Engineer: The starting design is a 90-residue minibinder against an HPr-rel-A system PqqD family peptide chaperone from a Gammaproteobacteria bacterium.

Target: MAGTDLWRANLPGFFHWAVWDDEEEEVFYHQGSGETLLLNPLGAFILKIIGSAEISTEKLVQLAANHFKLPIDQALIDCIEMSLRTFAQKGLIQTHARDYPEFQAG

Starting design: GESRAERKARIRAALPDPEALLRELIEHSGIDERRLRELARRAEDDPAAYEELRELVREMQRRFYERNRVRIELGDSSIDTFAEVLRRRQ

Predicted starting complex, target first:
Amino acid sequence: MAGTDLWRANLPGFFHWAVWDDEEEEVFYHQGSGETLLLNPLGAFILKIIGSAEISTEKLVQLAANHFKLPIDQALIDCIEMSLRTFAQKGLIQTHARDYPEFQAG
Amino acid sequence: GESRAERKARIRAALPDPEALLRELIEHSGIDERRLRELARRAEDDPAAYEELRELVREMQRRFYERNRVRIELGDSSIDTFAEVLRRRQ
Repeated sequence: MAGTDLWRANLPGFFHWAVWDDEEEEVFYHQGSGETLLLNPLGAFILKIIGSAEISTEKLVQLAANHFKLPIDQALIDCIEMSLRTFAQKGLIQTHARDYPEFQAG
Repeated sequence: GESRAERKARIRAALPDPEALLRELIEHSGIDERRLRELARRAEDDPAAYEELRELVREMQRRFYERNRVRIELGDSSIDTFAEVLRRRQ
């Protein structure tokens, strides 16, 4: 398979969190985009991982399955891919495809 | 007086507002605001003061958690933002 897309955070220095010990959901604020989100545990896990390092979808699925003690099946993959698309649409993350030209017409 | 839910709502509302967030952190951590302001003024031109400011902000976050059981985890941009807030008159 040609090319492996890696997810990276947009301005990870702008990722800010408020996390209560006794709650499952976390509050996230992205200073650059102005987004404030209430994230479930999977969404928070995804953003924290991508905020720390570039990662492929496949590796992220592996890490999430291990952390949440879930099987790697199509339901998990779909859920993670949907979260990634949502975060990308909000401007929090982006893919970086090594085989895709970065030049775009104006 | 203030309920747990009200404090959570206040912190949630403060997170996108650096002046409000900094006020929350200072008031509920016991950190020395005068030292924060002194370091913020020096940090513009002095990398050592900048690193001291970063350390003091991390200590403020730690004390805030110990007292309030809320982890405020801030990205690196927060140091510059807080320094600007600290240099302005309140």

How does it sit?

Analyst: Every structure and binding effect here is a computed prediction, not an experimental finding. The binder's strand, Val70 to Leu74, pairs with the target strand running from Phe15 to Trp20. The binder's first helix covers target Trp20, Val27 and Tyr29 and sets positive charges against Asp22 and Glu23. Beyond the strand, binder Gly75 leads into a fifth helix that meets target Gly13, Phe14 and Gln31.

Engineer: The first trial changes binder glycine 75 to serine. I claim that the variant and the starting design bind about equally. True or false?

Analyst: False; it is predicted to bind far worse. Gly75 hydrogen bonds through its backbone to target Phe15 and His16. Serine trades those for a bond to target Gly13, while binder Asp76 and Ser77 lose their backbone bonds to that residue. This loop probably needs glycine's small size or unusual backbone angles. The start remains the working design.

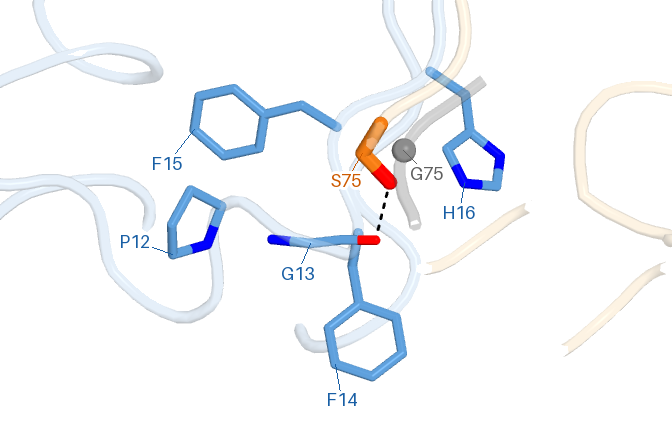
Glycine 75 to serine near target Gly13, Phe15 and His16, with the old side chain gray, the new one orange and target residues blue. Here and below, any dashes link polar atoms that lie close in one sampled model; a bond that most other predictions lack is treated as absent in the text.

Engineer: True or false: with lysine 8 to aspartate and serine 77 to glutamine, the binder no longer binds as well as the working design.

Analyst: False; predicted binding improves. In the first helix, Lys8 has salt bridges to target Asp22 and Glu23. Asp8 gives them up but hydrogen bonds to target Trp20 while still resting against it. In the fifth helix, Gln77 drops serine's bond to target Gln31, keeps the backbone bond to Gly13, and lies against Gly13 and Phe14. Either mutation could explain the gain, and both enter the working design.

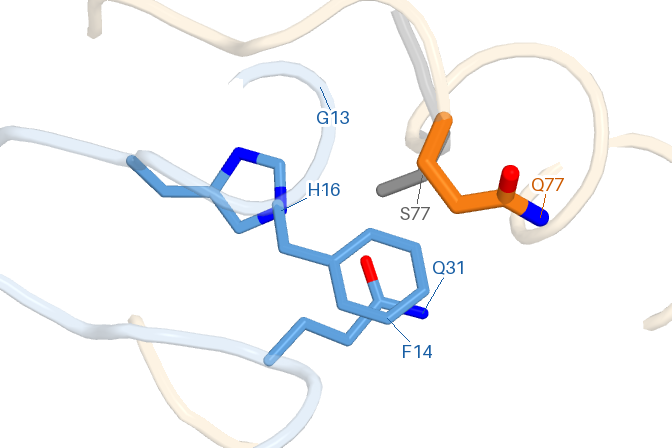
Serine 77 to glutamine beside target Gly13, Phe14 and Gln31.

Engineer: Could aspartate 8 to serine, with arginine 69 to glutamate, cost the binder some of its grip?

Analyst: Yes, the modelled grip loosens sharply. Ser8 still touches target Trp20 but lacks the hydrogen bond. Just before the binder's strand, Arg69 makes a backbone bond with target Asp21, which Glu69 loses. An acid may be unwelcome beside this acidic loop, though the two mutations cannot be separated here.

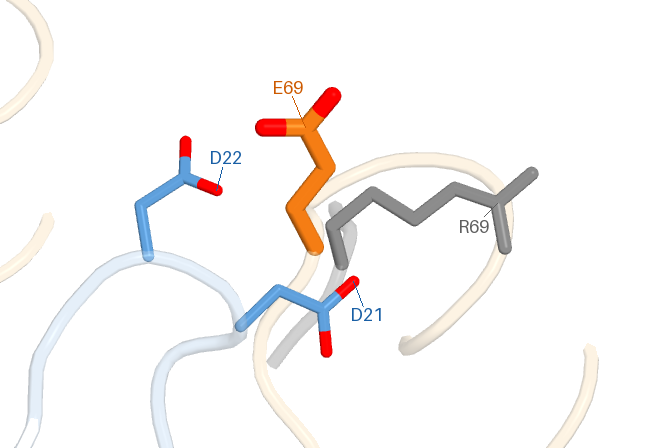
Arginine 69 to glutamate near target Asp21 and Asp22.

Engineer: With arginine 71 to glutamate and aspartate 76 to glutamine, is binding better, worse or the same?

Analyst: Much worse, by prediction. Both positions keep their backbone bonds, 71 to target Val19 and 76 to target Gly13. But Glu71 loses arginine's salt bridge with target Asp21, and although binder Arg69 picks one up, the first helix sheds several contacts. The charge reversal is a plausible cause, without clearing Gln76.

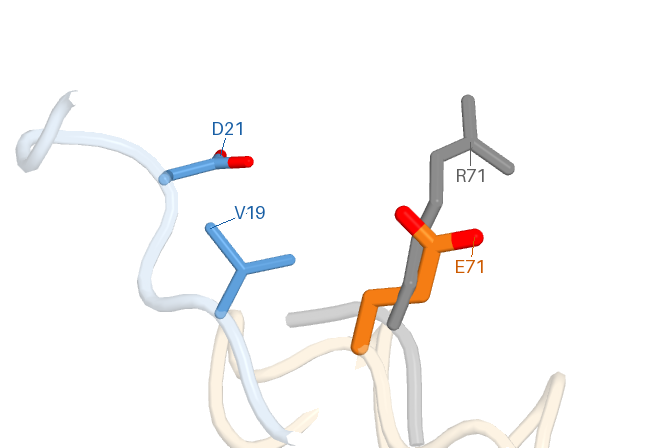
Arginine 71 to glutamate beside target Val19 and Asp21.

Engineer: My claim is that arginine 69 to glycine, alone, leaves binding about equal. True or false?

Analyst: False; the variant is expected to bind far worse. Like glutamate, glycine loses the backbone bond to target Asp21, and binder Leu15 leaves target His16 and Trp17. So an added negative charge is not needed for a loss here. Arginine may steady the loop or complement the target's nearby acids.

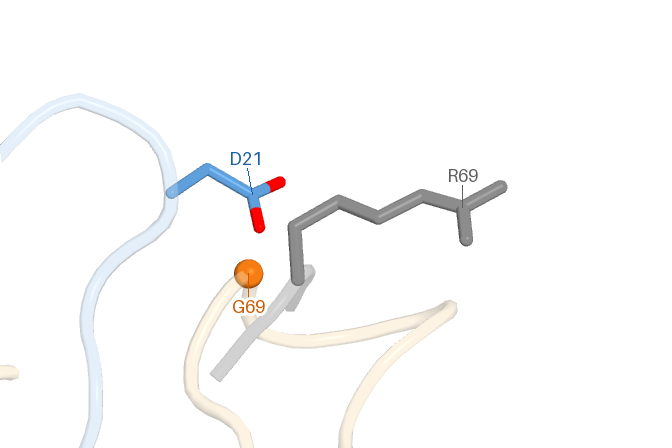
Arginine 69 to glycine beside target Asp21.

Engineer: True or false: tyrosine 65 to glutamate, with valine 70 to isoleucine, weakens binding.

Analyst: True, and the predicted drop is large. From the fourth helix, Tyr65 leans on target Asp21 and hydrogen bonds to it. Glu65, shorter and charged like that aspartate, makes no lasting contact. Ile70 keeps valine's contact with target Trp20 and also touches Ala18. Suspicion falls on position 65, but this pair cannot prove it.

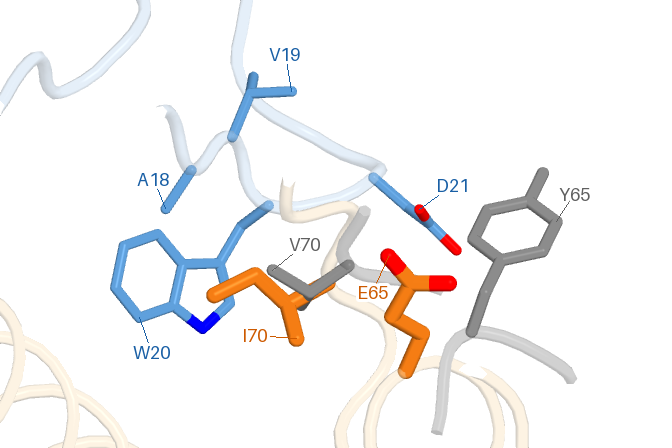
Valine 70 to isoleucine and tyrosine 65 to glutamate near target Ala18, Trp20 and Asp21.

Engineer: Might leucine 74 to phenylalanine cost any grip?

Analyst: Yes, a great deal in the prediction. At the strand's end, Leu74 sits against target His16. Phenylalanine only grazes it, and binder Gly75 loses its bond to His16, although binder Ser78 gains one. The rigid ring seems to fit poorly and disturb the neighbouring loop.

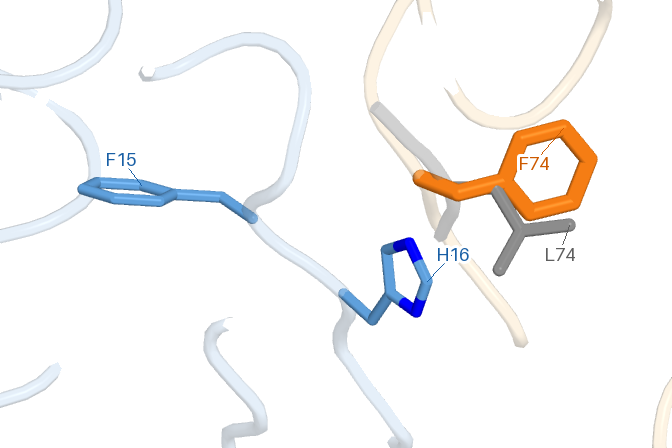
Leucine 74 to phenylalanine beside target Phe15 and His16.

Engineer: Is isoleucine 11 to valine, with serine 78 to glutamine, better, worse or the same as the working design?

Analyst: Far worse, as computed. The shorter Val11 loses isoleucine's contact with target Trp20. In the fifth helix, Ser78 hardly reaches the target, whereas Gln78 lies against target His16 and hydrogen bonds to it. Meanwhile binder Leu15 leaves His16 and Trp17. Either mutation may be responsible, and the new bond does not rescue the pair.

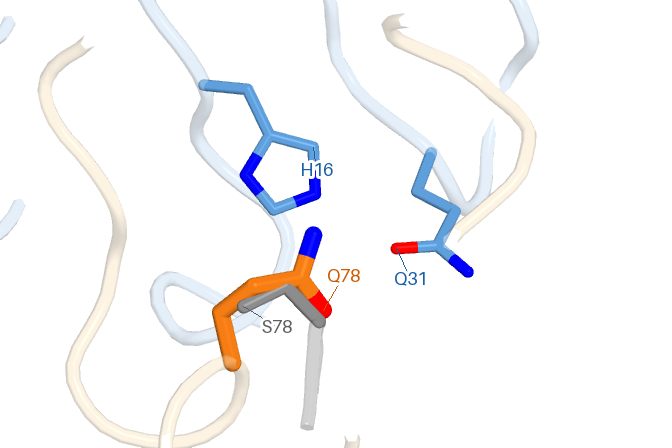
Serine 78 to glutamine near target His16 and Gln31.

Engineer: I claim that isoleucine 72 to leucine makes little difference to binding. True or false?

Analyst: False; the variant is predicted to bind better. Both side chains rest on target Ala18 in the middle of the strand pairing, so the contacts do not explain the gain. Leucine branches farther from the backbone and may simply fit more comfortably. Leu72 joins Asp8 and Gln77 in the working design.

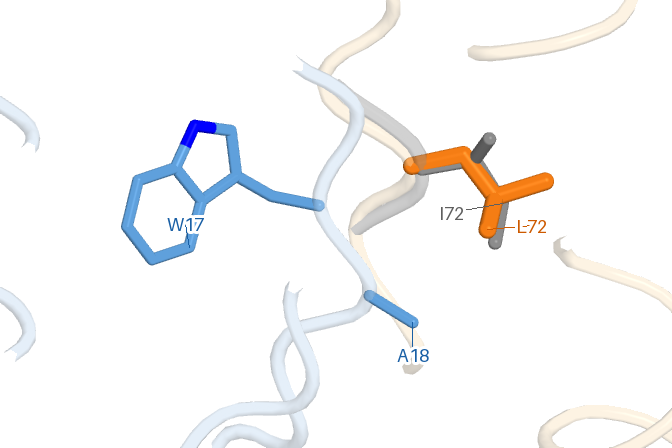
Isoleucine 72 to leucine beside target Trp17 and Ala18.

Engineer: True or false: with proline 16 to alanine and glycine 75 to alanine, the binder falls behind this working design.

Analyst: True, far behind in predicted binding. Ala16 keeps proline's contact with target Tyr29. Ala75 touches target Gly13 but loses the bonds to Phe15 and His16, and binder Asp76 loses its bond to Gly13. That echoes serine and suggests even a methyl group is too much at 75, though losing proline's rigidity could contribute.

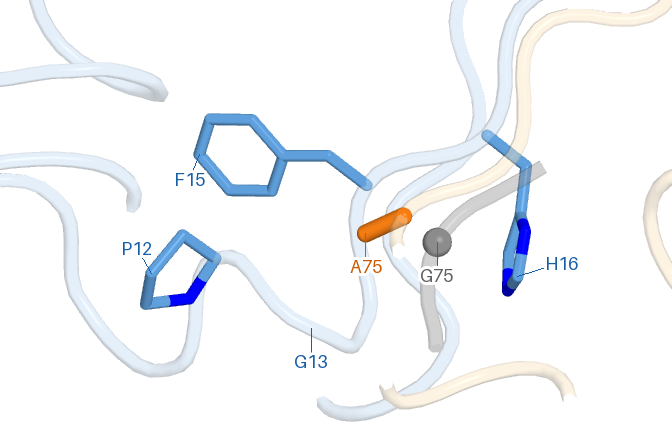
Glycine 75 to alanine near target Gly13, Phe15 and His16.

Engineer: Could leucine 15 to isoleucine loosen the grip?

Analyst: Yes, the computed grip loosens. From the end of the first helix, Leu15 spans target His16, Trp17, Val27 and Tyr29. Isoleucine keeps only Tyr29 and adds Ala18, while binder Arg12 comes off target Val27. The two side chains are equally large and hydrophobic, so shape is the likely difference.

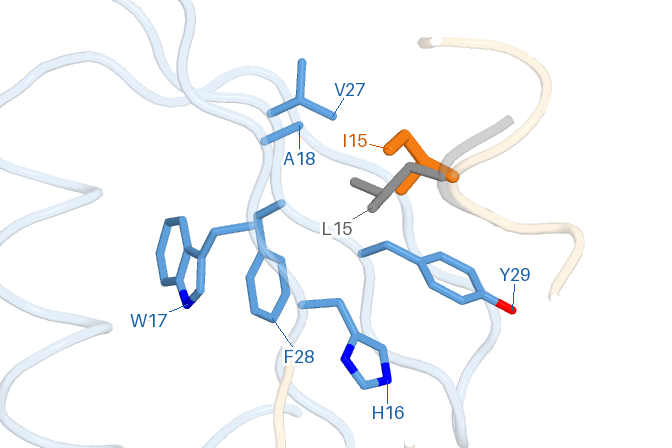
Leucine 15 to isoleucine among target His16, Trp17, Ala18, Val27 and Tyr29.

Engineer: How does glutamate 73 to arginine compare: better, worse or the same?

Analyst: Much worse in the model. Both residues pair their backbone with target Trp17 and lie against it. But Glu73 forms a salt bridge with target Lys48, while arginine puts a positive charge beside that lysine. Attraction probably turns into repulsion, and the first helix's contacts rearrange as well.

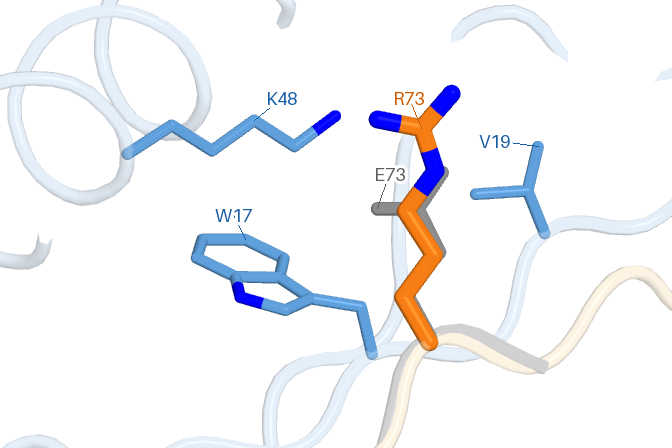
Glutamate 73 to arginine near target Trp17 and Lys48.

Engineer: Suppose I claim that arginine 4 to tyrosine binds about as well as the working design. True or false?

Analyst: False; predicted binding is far weaker. Early in the first helix, Arg4 forms salt bridges with target Asp22 and Glu23. Neutral tyrosine finds no stable partner. Binder Arg12 takes up Glu23, but that apparently cannot replace a positive charge at position 4.

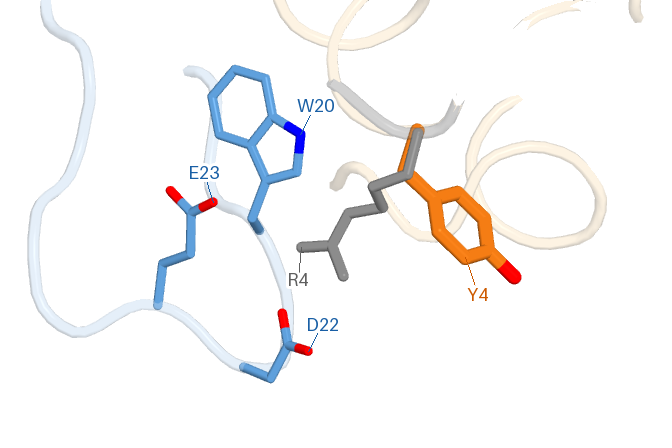
Arginine 4 to tyrosine near target Trp20, Asp22 and Glu23.

Engineer: True or false: arginine 4 to tyrosine combined with tyrosine 65 to asparagine binds less well than the working design.

Analyst: True, it is expected to bind far less well. Arg4's salt bridges vanish again, and the short Asn65 loses tyrosine's hold on target Asp21. New salt bridges from binder Arg12 and Arg69 do not restore binding. Since Tyr4 alone already causes a large drop, the cost of Asn65 is unclear.

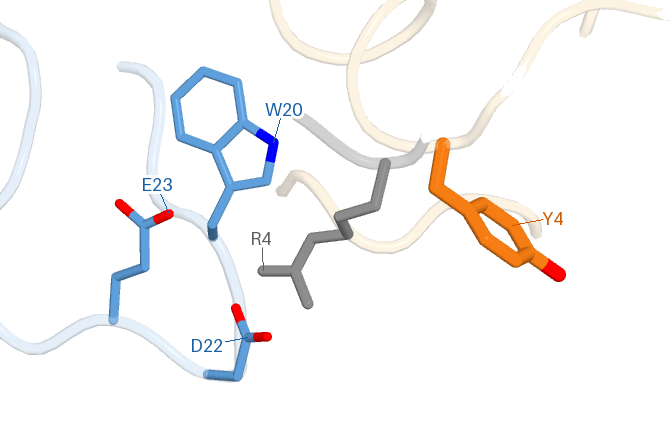
Arginine 4 to tyrosine, from the double mutation, near target Asp22 and Glu23.

Engineer: Could valine 70 to isoleucine, on its own, cost some grip?

Analyst: No, the predicted grip stays about as before. Here valine touches target Ala18 and Trp20, and isoleucine keeps Trp20. Both branch next to the backbone, which suits a strand. This points to Glu65 as the trouble in the earlier pair, though that trial lacked Leu72. The working design keeps valine.

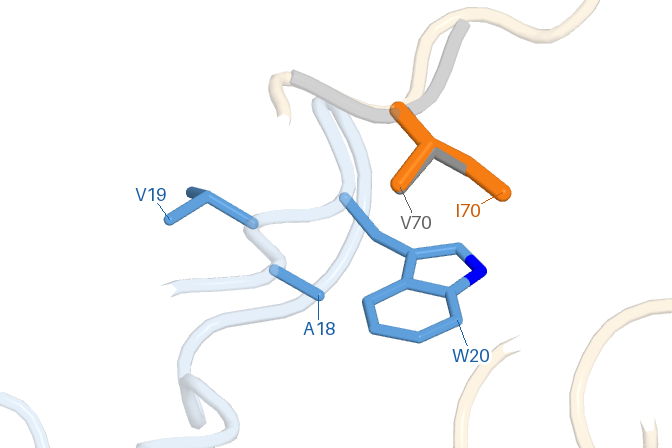
Valine 70 to isoleucine beside target Ala18 and Trp20.

Engineer: Is leucine 74 to methionine better, worse or the same?

Analyst: Worse, according to the prediction, though less so than phenylalanine in its trial. Methionine keeps the contact with target His16, but binder Leu15 loses its own. Taken together, the substitutions suggest that leucine's compact, branched shape suits this spot better than a ring or a flexible chain.

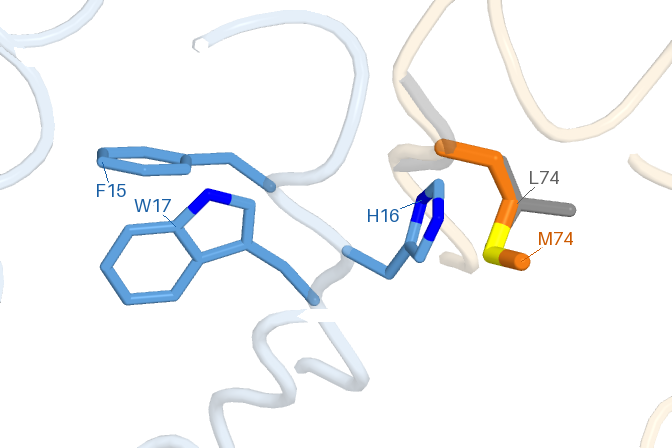
Leucine 74 to methionine near target Phe15, His16 and Trp17.

Engineer: I claim that leucine 15 to isoleucine, with glutamine 77 to isoleucine, matches the working design. True or false?

Analyst: False; modelled binding is far worse. The binder settles in a different position. Ile15 abandons leucine's patch and merely brushes target Thr36, while Ile77 loses glutamine's contacts with target Gly13 and Phe14. The drop exceeds that of Ile15 alone, so Ile77 probably adds harm, at least in this combination.

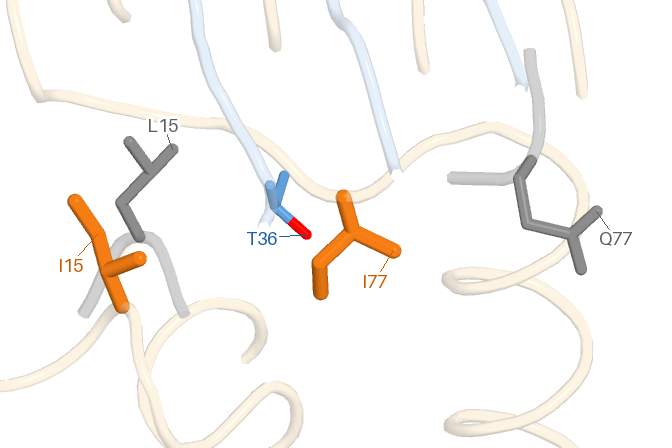
Leucine 15 to isoleucine and glutamine 77 to isoleucine, with target Thr36 drawn and the old binder laid onto the new pose.

Engineer: True or false: arginine 37 to leucine, with arginine 71 to proline, weakens binding.

Analyst: True, it is predicted to be far worse, and the binder cannot be placed reliably, so its new contacts are unknown. Arg37, in the third helix, has no regular target partner. Arg71 bonds to target Val19 and Asp21, and proline has neither a backbone NH nor a charge. Broken strand pairing is a likely explanation, though Leu37 could affect the fold.

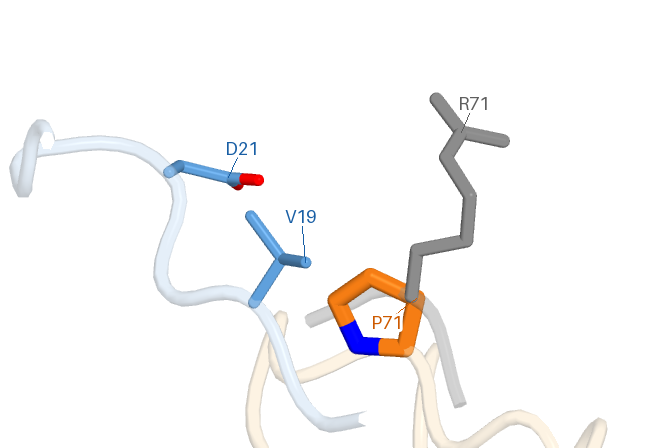
Arginine 71 to proline near target Val19 and Asp21.

Engineer: Could valine 70 to methionine cost the binder grip?

Analyst: Yes, the expected grip loosens greatly. Methionine keeps target Trp20 and loses Ala18, and binder Leu15 comes off target Trp17. Isoleucine also loses Ala18 without penalty, so that alone cannot explain it. More likely, this position prefers a short side chain branched near the backbone.

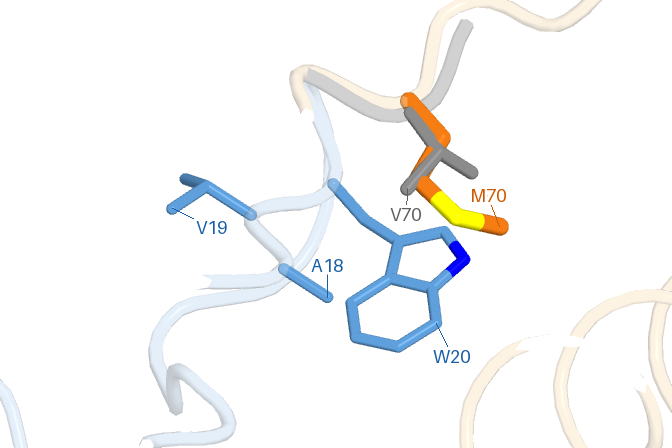
Valine 70 to methionine beside target Ala18 and Trp20.

Engineer: Which design comes out best overall?

Analyst: The one carrying lysine 8 to aspartate, isoleucine 72 to leucine and serine 77 to glutamine. It is predicted to bind better than the start, with a confidently modelled interface.

Final design: GESRAERDARIRAALPDPEALLRELIEHSGIDERRLRELARRAEDDPAAYEELRELVREMQRRFYERNRVRLELGDQSIDTFAEVLRRRQ

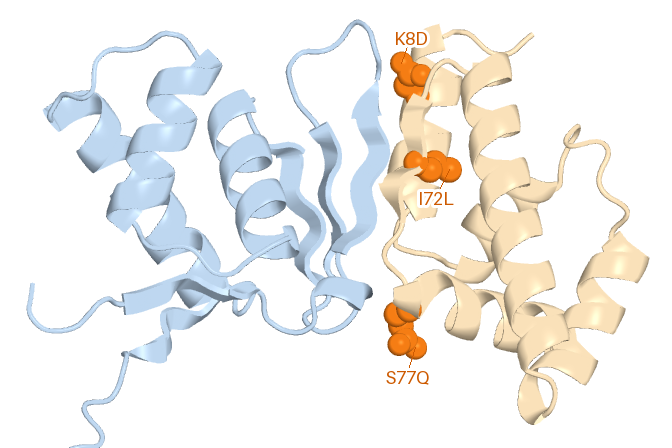
The whole final complex, with the target pale blue, the binder pale orange and side chains that differ from the start as orange spheres.

Engineer: What does this target want from a binder?

Analyst: The predictions favor a strand paired with target Trp17 and Val19, carrying valine or isoleucine at binder position 70, leucine at 72 and 74, and then glycine at 75. They favor leucine at 15 across the target's His16, Trp17, Val27 and Tyr29 patch, arginine at 4 and 69 by its acidic loop, and glutamate at 73 facing its Lys48.

Support for binder Ile11, Tyr65 and Arg71 comes from paired mutations, so it is less certain, and Asp8 and Gln77 are favored as a pair. The predictions argue against any side chain at 75, a ring or long flexible chain in place of the strand's branched residues, reversed charges at its salt bridges and, probably, proline within it.